Side-chain variants of a minibinder against a DUF1476 domain-containing protein

Target, a DUF1476 domain-containing protein from Pseudomonadota: MSSFDDRKKGFEGKFAHDEEAIFKINAKRNKLLGEWVADKLKKTDKDKEDYILEVIKSDMVEPGDEDVFRKIKNDLLQAGFENIDEEIKNKMNELMEAAKKAFS

Starting minibinder, 89 residues: SREQLRRGQRILRSLERLRRNYDEREQERLKRQLMRLVRELGFGEETMERLERLERRLREAGGEERREVIEEIIRFMMMVTIEAIIALQ

Folding the sequences together gives this model.
Amino acid sequence: MSSFDDRKKGFEGKFAHDEEAIFKINAKRNKLLGEWVADKLKKTDKDKEDYILEVIKSDMVEPGDEDVFRKIKNDLLQAGFENIDEEIKNKMNELMEAAKKAFS
Amino acid sequence: SREQLRRGQRILRSLERLRRNYDEREQERLKRQLMRLVRELGFGEETMERLERLERRLREAGGEERREVIEEIIRFMMMVTIEAIIALQ
């Protein structure tokens, strides 16, 4: 019984390490995404830093990308951008790959 | 700031130790340190509200559910700490 528990603890330790990597990758992607959107909104300096933090914060509410996508879409729509869903989705995929490379 | 980054990194290392060797007093200490860092960065109230909900569940939990809630709390604190570290880099 204890040998099974020991193996399970070792296996769970590896999964916890993988979770940490996933958190780092997602946080990096959201930072890059916030930078991209802030640049489109012509935010600089403190305003850009604040916007990036808001994007990162938006991912903390629920698992998945839906909250981040909705935030970004709404912000760009309010700034007068149109027909942006595909561009946002493509950029999110591109920046996810970039974030993965930063931690490989 | 570099000091905030070092504080975040220290909190993360302590959370890794806490996960291996749970101690309720140490969790509370790390929560206070993390809350201070989060407030400085303006991450704000939604983050803290989620942690408070998990803590309420912990107070009501027994047996296996208690272990699961403890793991959730530690995972959430690690996630928040890592996001703060990345934001500071």
């Amino acid at each position: 019984m204890s040998s099974f528990d020991d193996r399970k603890k070792g296996f769970e330790g590896k999964f916890a390490h993988d979770e940490e990597a996933i958190f780092k990758i997602n946080a990096k992607r959201n930072k890059l995404l916030g930078e991209w959107v802030a640049d489109k909104l012509k935010k600089t300096d403190k305003d850009k830093e604040d916007y990036i933090l808001e994007v990162i914060k938006s991912d903390m509410v629920e698992p998945g990308d839906e909250d981040v996508f909705r935030k970004i879409k709404n912000d760009l729509l309010q700034a007068g951008f149109e027909n942006i869903d595909e561009e946002i989705k493509n950029k999110m995929n591109e920046l996810m790959e970039a974030a993965k490379k930063a931690f490989s | 700031s570099r000091e905030q980054l070092r504080r975040g990194q220290r909190i993360l290392r302590s959370l890794e130790r806490l996960r291996r060797n749970y101690d309720e007093r140490e969790q509370e200490r790390l929560k206070r340190q993390l809350m201070r860092l989060v407030r400085e960065l303006g991450f704000g109230e939604e983050t803290m509200e989620r942690l408070e909900r998990l803590e309420r569940r912990l107070r009501e939990a027994g047996g296996e559910e208690r272990r699961e809630v403890i793991e959730e709390i530690i995972r959430f604190m690690m996630m928040v700490t890592i996001e703060a570290i990345i934001a500071l880099q």

The site spans two helical stretches of the target, Phe15 to Lys31 and Ile52 to Lys57, along with Phe103 and the loop residues Met60 and Val61. It mixes nonpolar side chains with glutamates and lysines. Binder helix 4 supplies most of the starting contacts, while helix 1 lies near target Ala16 and Glu20, and helix 3 meets target Leu53, Lys57 and Met60.

All structures and binding outcomes here are computed, and none is measured. Each variant carries mutations in the binder and is compared with the template, the best design so far.

(1) Against the starting template, R19H/R50F/R75K/Q89R likely loses heavily on binding. In the template, binder Arg19 rests on target Ala16, binder Arg75 forms a salt bridge with target Glu19, and binder Gln89 shares a backbone hydrogen bond with target Lys31. The variant cannot be placed reliably on the target, so its contacts offer no explanation. The template is kept.

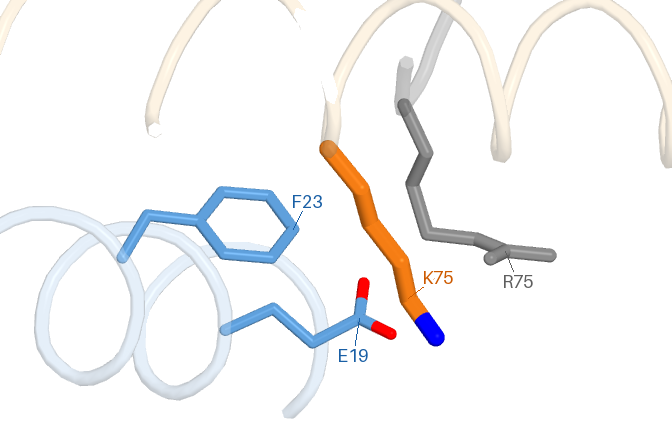
R75K near target Glu19 and Phe23, overlaid on the template's pose, with the old side chain gray, the new one orange and target residues blue. Dashes in these pictures mark polar contacts in a single prediction; the text counts only contacts that most of the models share.

(2) Predicted affinity after E16R/F76Y is greatly improved. Binder Glu16 places a negative charge beside target Glu20, whereas Arg16 forms a salt bridge with it, despite the nearby target Lys24. Binder Phe76 has no stable contact, but Tyr76 hydrogen-bonds to the backbone of target Met60. Both the charge reversal and the added hydroxyl plausibly help. This variant becomes the template.

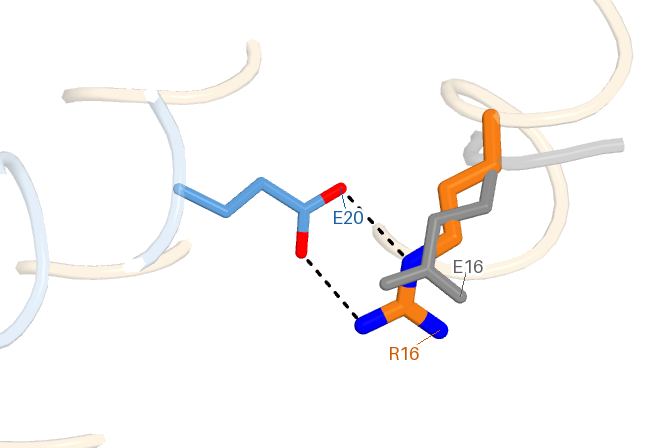
E16R beside target Glu20.

(3) The R19K/R53F variant is predicted to bind far less strongly. Binder Arg19 and Arg53 form salt bridges in the template with target Glu19 and Glu62, respectively. Phenylalanine cannot pair with an acid, which may matter, but no dependable model of the new complex emerges. Neither mutation is kept.

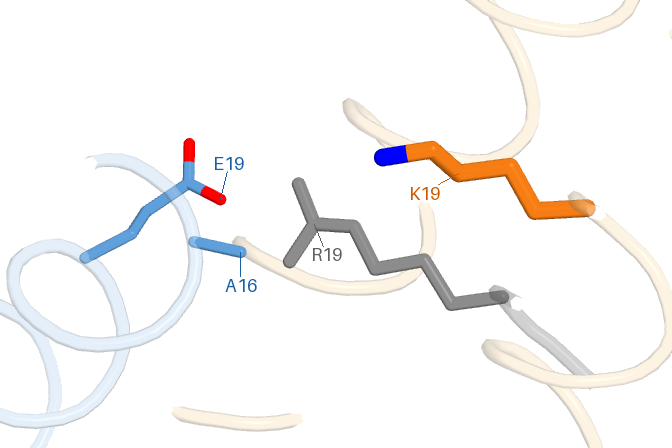
R19K overlaid on the template's pose, near target Ala16 and Glu19.

(4) F43G/E49D amounts to a large downgrade in computed binding. Binder Phe43 covers target Ile56, Lys57 and Met60, while binder Glu49 only grazes target Val61. Glycine removes the ring and tends to destabilize helices, a possible cause, although the variant's placement is too uncertain to confirm it. The template stands.

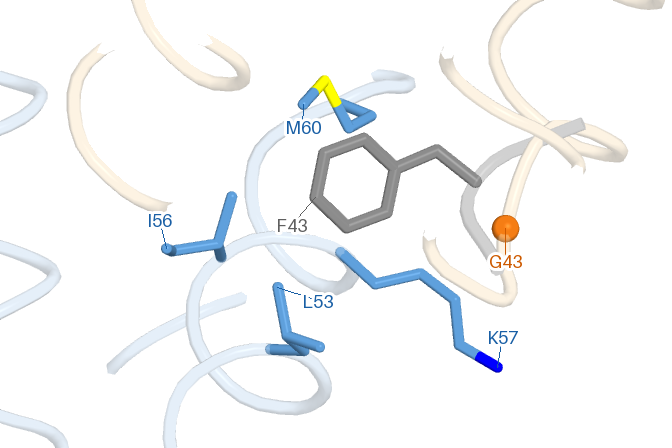
F43G overlaid on the template's pose, with target Leu53, Ile56, Lys57 and Met60.

(5) The T47V/E83A/A87L variant is a stronger predicted binder than the template. Binder Glu83 contacts target Ala27, Ile56 and Met60 and hydrogen-bonds to target Asn30, but lies close to target Asp59. Ala83 gives up most of this contact, suggesting that an acid here costs more than it contributes. Binder position 47 still has no lasting contact and position 87 only light ones, while binder Ile86 gains target Phe103. No mutation is isolated, and all three are carried forward.

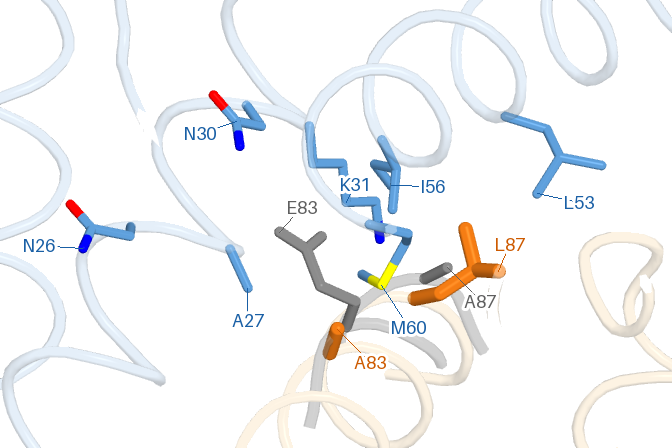
E83A and A87L with target Ala27, Asn30, Lys31, Leu53, Ile56 and Met60.

(6) In the predictions, L41M/G42D looks roughly neutral. Binder Met41 brushes target Leu53 just as leucine does. Binder Asp42 adds a backbone hydrogen bond with target Lys57, without evident benefit. The template is unchanged.

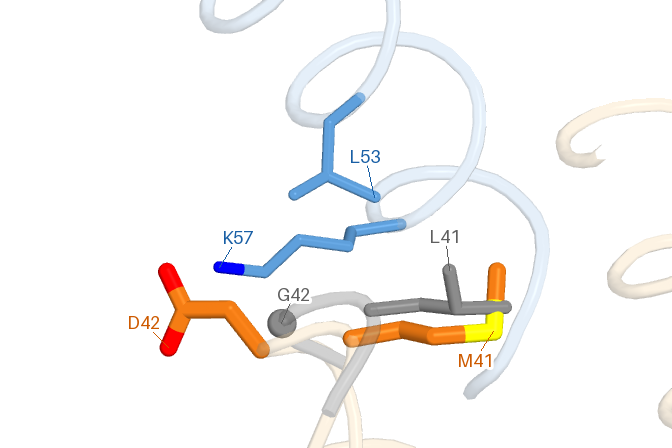
G42D and L41M near target Leu53 and Lys57.

(7) Against the template, R16E/I86A/L87F is expected to lose on binding. Binder Glu16 again faces target Glu20 with a like charge, and binder Ala86 is too short to keep isoleucine's packing with target Lys28 and Phe103. These losses appear to outweigh any gain from binder Phe87 settling against target Ile52, Leu53 and Ile56. The variant is dropped.

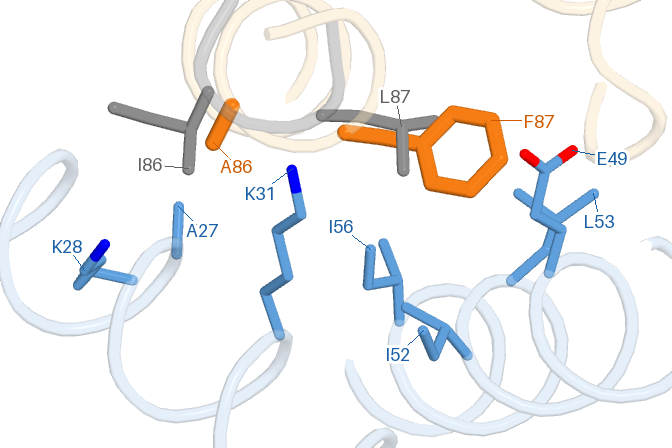
I86A and L87F with target Ala27, Lys28, Lys31, Ile52, Leu53 and Ile56.

(8) Modelled affinity after R16G/L41F/E46H/I86Y is sharply reduced. Binder positions 16 and 46 lose their salt bridges to target Glu20 and Lys57, respectively. Binder Tyr86 packs against target Lys31 but loses the backbone hydrogen bond to it and the contact with target Phe103. Closer packing of binder Phe41 on target Leu53 evidently does not compensate, and the template is retained.

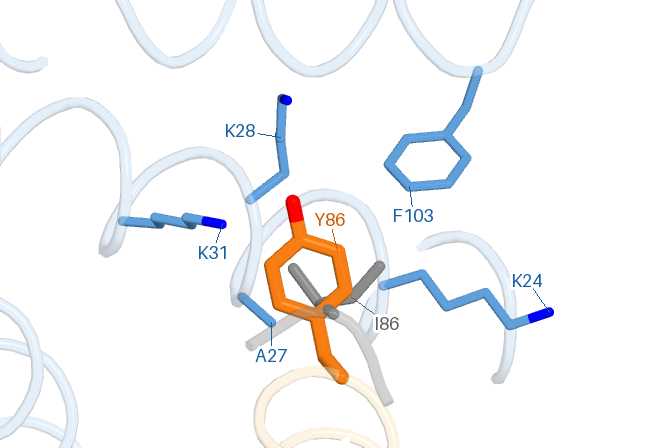
I86Y among target Lys24, Ala27, Lys28, Lys31 and Phe103.

(9) The F43K/E71I variant is predicted to bind much less strongly. Binder Lys43 still lies against target Leu53 and Lys57 and adds a salt bridge to target Glu54, but binder Glu46, Glu49 and Arg53 lose contacts with target Val61. Binder position 71 has no regular partner in either form. An exposed ion pair may be a poor substitute for an aromatic ring here. The template stays.

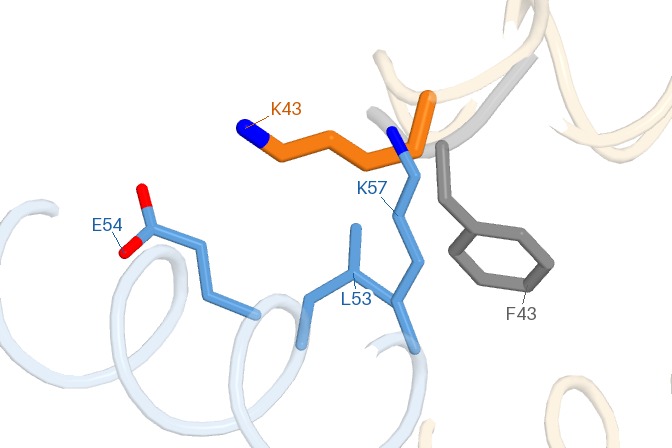
F43K beside target Leu53, Glu54 and Lys57.

(10) R75N/A83F represents a large downgrade in predicted binding. Binder Asn75 replaces the salt bridge to target Glu19 with a hydrogen bond. Binder Phe83 reaches target Phe23, Ala27, Ile56 and Met60, yet binder helix 3 loses contacts with target Lys57 and Val61. The ring may wedge the surfaces apart, though its effect is not isolated. Neither mutation is adopted.

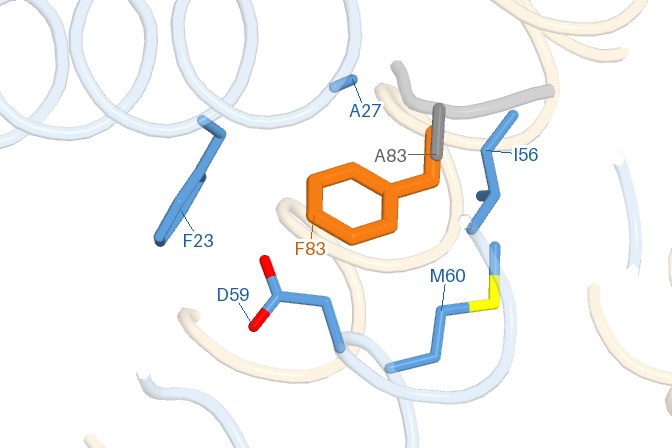
A83F with target Phe23, Ala27, Ile56, Asp59 and Met60.

(11) The M78L/I86L/L87V variant differs little from the template in computed binding. Binder position 78 shifts from target Glu20 to Phe23, binder Leu86 retains target Ala27 and Lys28, and binder Val87 meets target Leu53 as binder Phe43 leaves it. These nonpolar exchanges seem to redistribute packing without improving it, and the template remains.

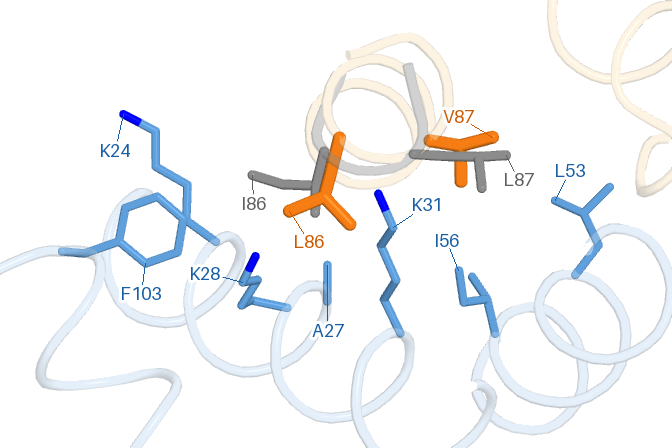
I86L and L87V near target Ala27, Lys28, Lys31, Leu53 and Phe103.

(12) In the predictions, E46A/R67Y/A83M looks like a step backward. Binder Ala46 loses the packing and salt bridge with target Lys57 and only skims target Val61. Binder Met83 adds packing with target Ala27, Ile56 and Met60, while binder position 67 remains unengaged. Either truncation at 46 or bulk at 83 could be responsible. The variant is set aside.

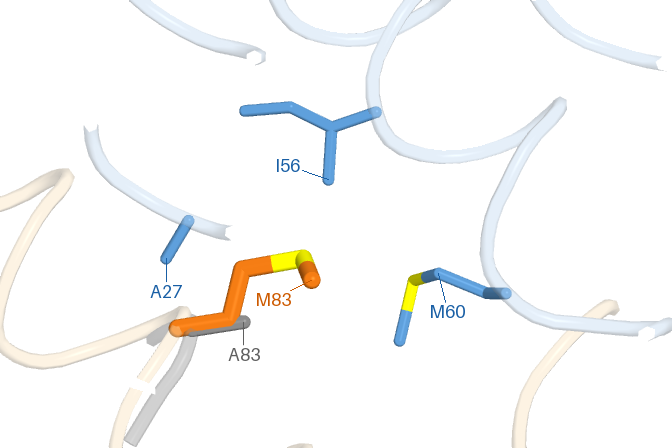
A83M beside target Ala27, Ile56 and Met60.

(13) Against the template, R19A/F43Y/E49I/M79W is expected to lose on binding by a wide margin. Binder Trp79 keeps methionine's partners, target Phe23 and Met60, and adds hydrogen bonds to the backbone of target Asp59 and Met60. Binder Tyr43 also reaches that methionine. However, the binder shifts, its Ala19 cannot pair with target Glu19, and its Glu46, Ile49 and Arg53 lose contacts with target Val61. The new contacts may come at the expense of the overall fit. The template holds.

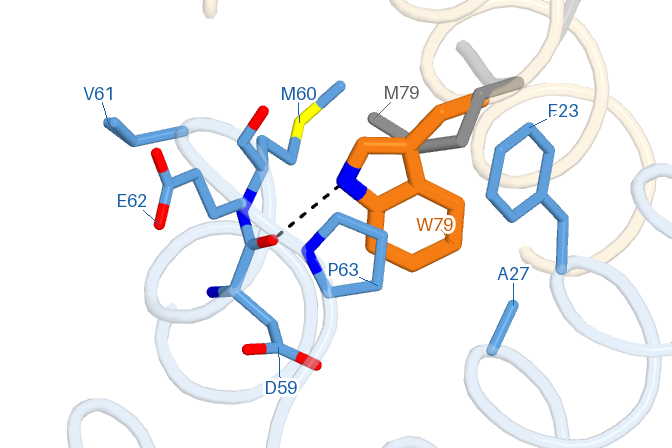
M79W with target Phe23, Ala27 and Asp59 through Pro63.

(14) Predicted affinity after R50L/R67N/M78K/I82Y is greatly reduced. In the template, binder Ile82 sits among target Glu20, Phe23 and Lys24, and binder Met78 rests on target Glu20. The other mutated positions make little contact. Tyrosine may be too large at 82, but without a trustworthy modelled complex this is conjecture. Nothing is carried forward.

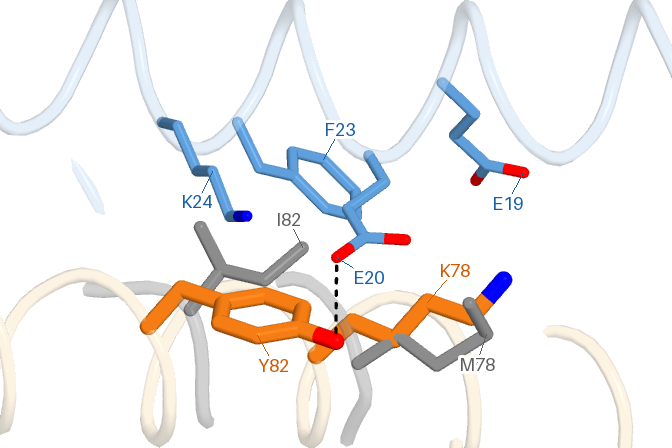
I82Y and M78K near target Glu19, Glu20, Phe23 and Lys24.

(15) The L12K/R19Y/E68D/L87F variant is predicted to bind about as strongly as the template. Binder Phe87 packs more fully than leucine, against target Glu49, Ile52, Leu53 and Ile56. Binder Tyr19 trades the salt bridge with target Glu19 for contact with target Phe15, and binder Lys12 brings a like charge near target Lys24. Gains and losses may cancel, and the template is kept.

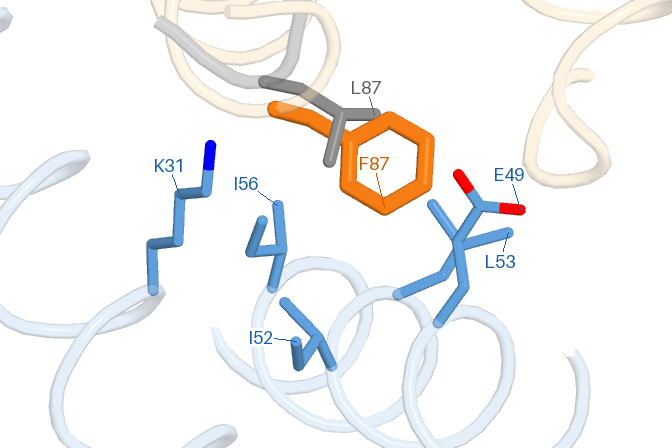
L87F with target Lys31, Glu49, Ile52, Leu53 and Ile56.

(16) L41M/I86V can be regarded as neutral for modelled binding. Binder Val86 keeps target Ala27 and Lys28 but loses target Phe103 and the backbone hydrogen bond with target Lys31, suggesting that those interactions are dispensable. Binder Met41 again only brushes target Leu53. The template is unchanged.

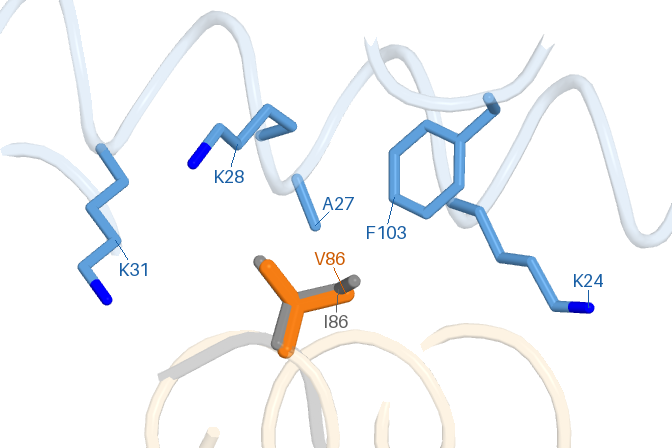
I86V among target Lys24, Ala27, Lys28, Lys31 and Phe103.

(17) The Q9E/E49R/E68R/R75E variant is essentially level with the template in predicted binding. Binder Glu75 turns the salt bridge with target Glu19 into a like-charge approach, but pairs with target Lys8 and contacts target Ser2 and Phe4. This engagement of the target's N-terminus may offset the loss. Binder Arg49 loosens the contact with target Val61, and binder positions 9 and 68 remain unengaged. The template stays.

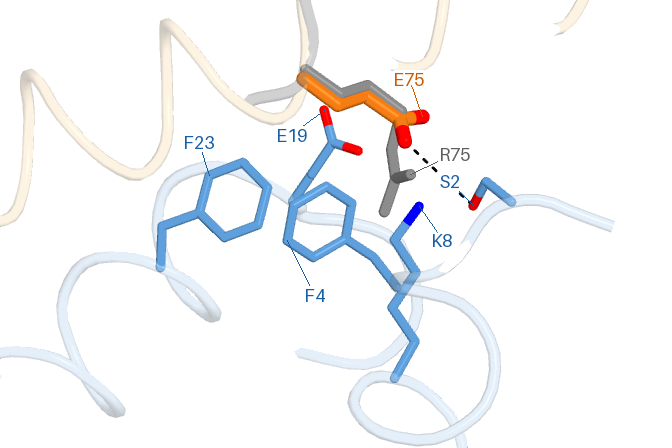
R75E with target Ser2, Phe4, Lys8, Glu19 and Phe23.

(18) In the predictions, L41F/F43W/E46L/E68R looks like an improvement. Binder Trp43 extends phenylalanine's coverage of target Leu53 and Lys57 to Ile56 and Met60, and hydrogen-bonds to the backbone of target Leu53, which binder Phe41 now also packs against. Binder Leu46 gives up the salt bridge to target Lys57 but lies against target Lys57, Met60 and Val61. Binder Arg68 has no stable contact. Broader nonpolar burial is the likely shared cause, and this variant becomes the template.

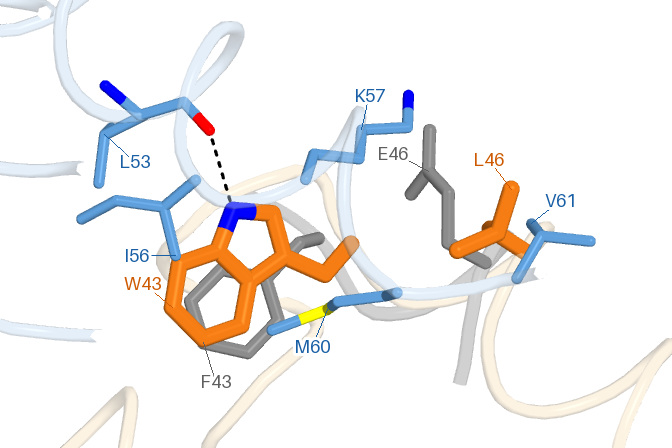
F43W and E46L with target Leu53, Ile56, Lys57, Met60 and Val61.

(19) Against the new template, L46M/A83I/I86T is expected to lose on binding. Binder Thr86 retains only target Ala27, and binder Met46 loses target Val61. Binder Ile83 packs against target Ala27 and Met60, while binder Gly42 and Tyr76 lose their hydrogen bonds to the target. Polarity at 86 and crowding at 83 are both plausible causes. The template is retained.

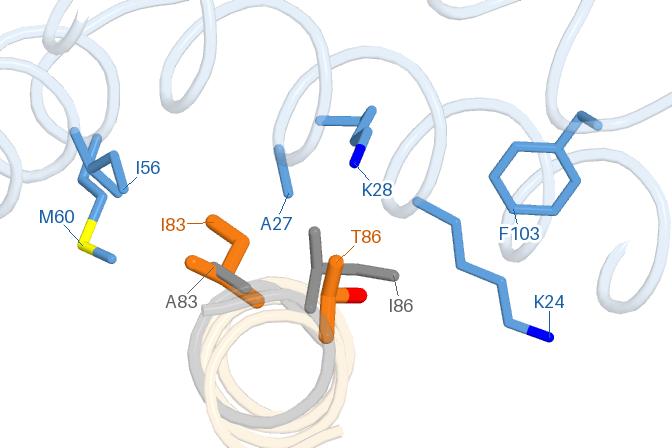
I86T and A83I near target Lys24, Ala27, Lys28, Ile56, Met60 and Phe103.

The best design overall is variant 18, which is predicted to bind far better than the start and has a confidently modelled interface. It carries E16R, L41F, F43W, E46L, T47V, E68R, F76Y, E83A and A87L.

Final sequence: SREQLRRGQRILRSLRRLRRNYDEREQERLKRQLMRLVREFGWGELVMERLERLERRLREAGGEERRRVIEEIIRYMMMVTIAAIILLQ

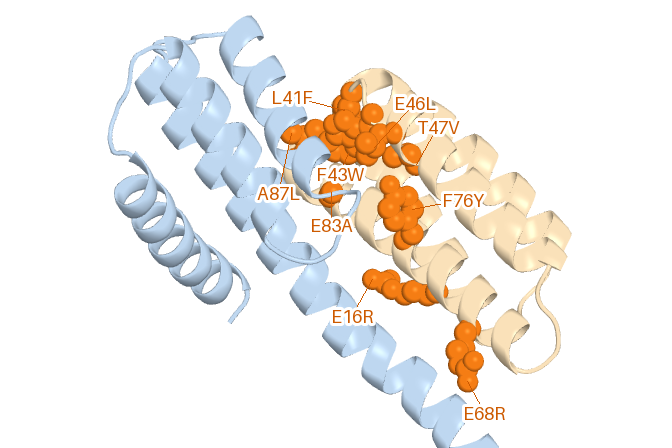
The final complex, with the target pale blue, the binder pale orange and side chains that differ from the start as orange spheres.

Because every variant combines mutations, preferences at single positions remain inferences. The predictions favor broad nonpolar coverage of target Leu53, Ile56, Lys57, Met60 and Val61, supplied jointly by binder Phe41, Trp43 and Leu46. On binder helix 4, they favor keeping Met79 and Ile82 against target Phe23, with Tyr76 bonding to the target loop, a small alanine at 83, and isoleucine, leucine or valine at 86. Binder position 87 accepts several nonpolar sizes. At the polar edge, they favor binder Arg16 opposite target Glu20, whereas the salt bridges from binder Arg19 and Arg75 appear replaceable when other contacts form.

In the binder, the predictions disfavor an acid or glycine at 16, glycine or lysine at 43, charge or bulk at 83, and alanine, threonine or tyrosine at 86. Large aromatics at 79 and 82 are also suspect, and added contacts seem to help only when the rest of the interface stays seated.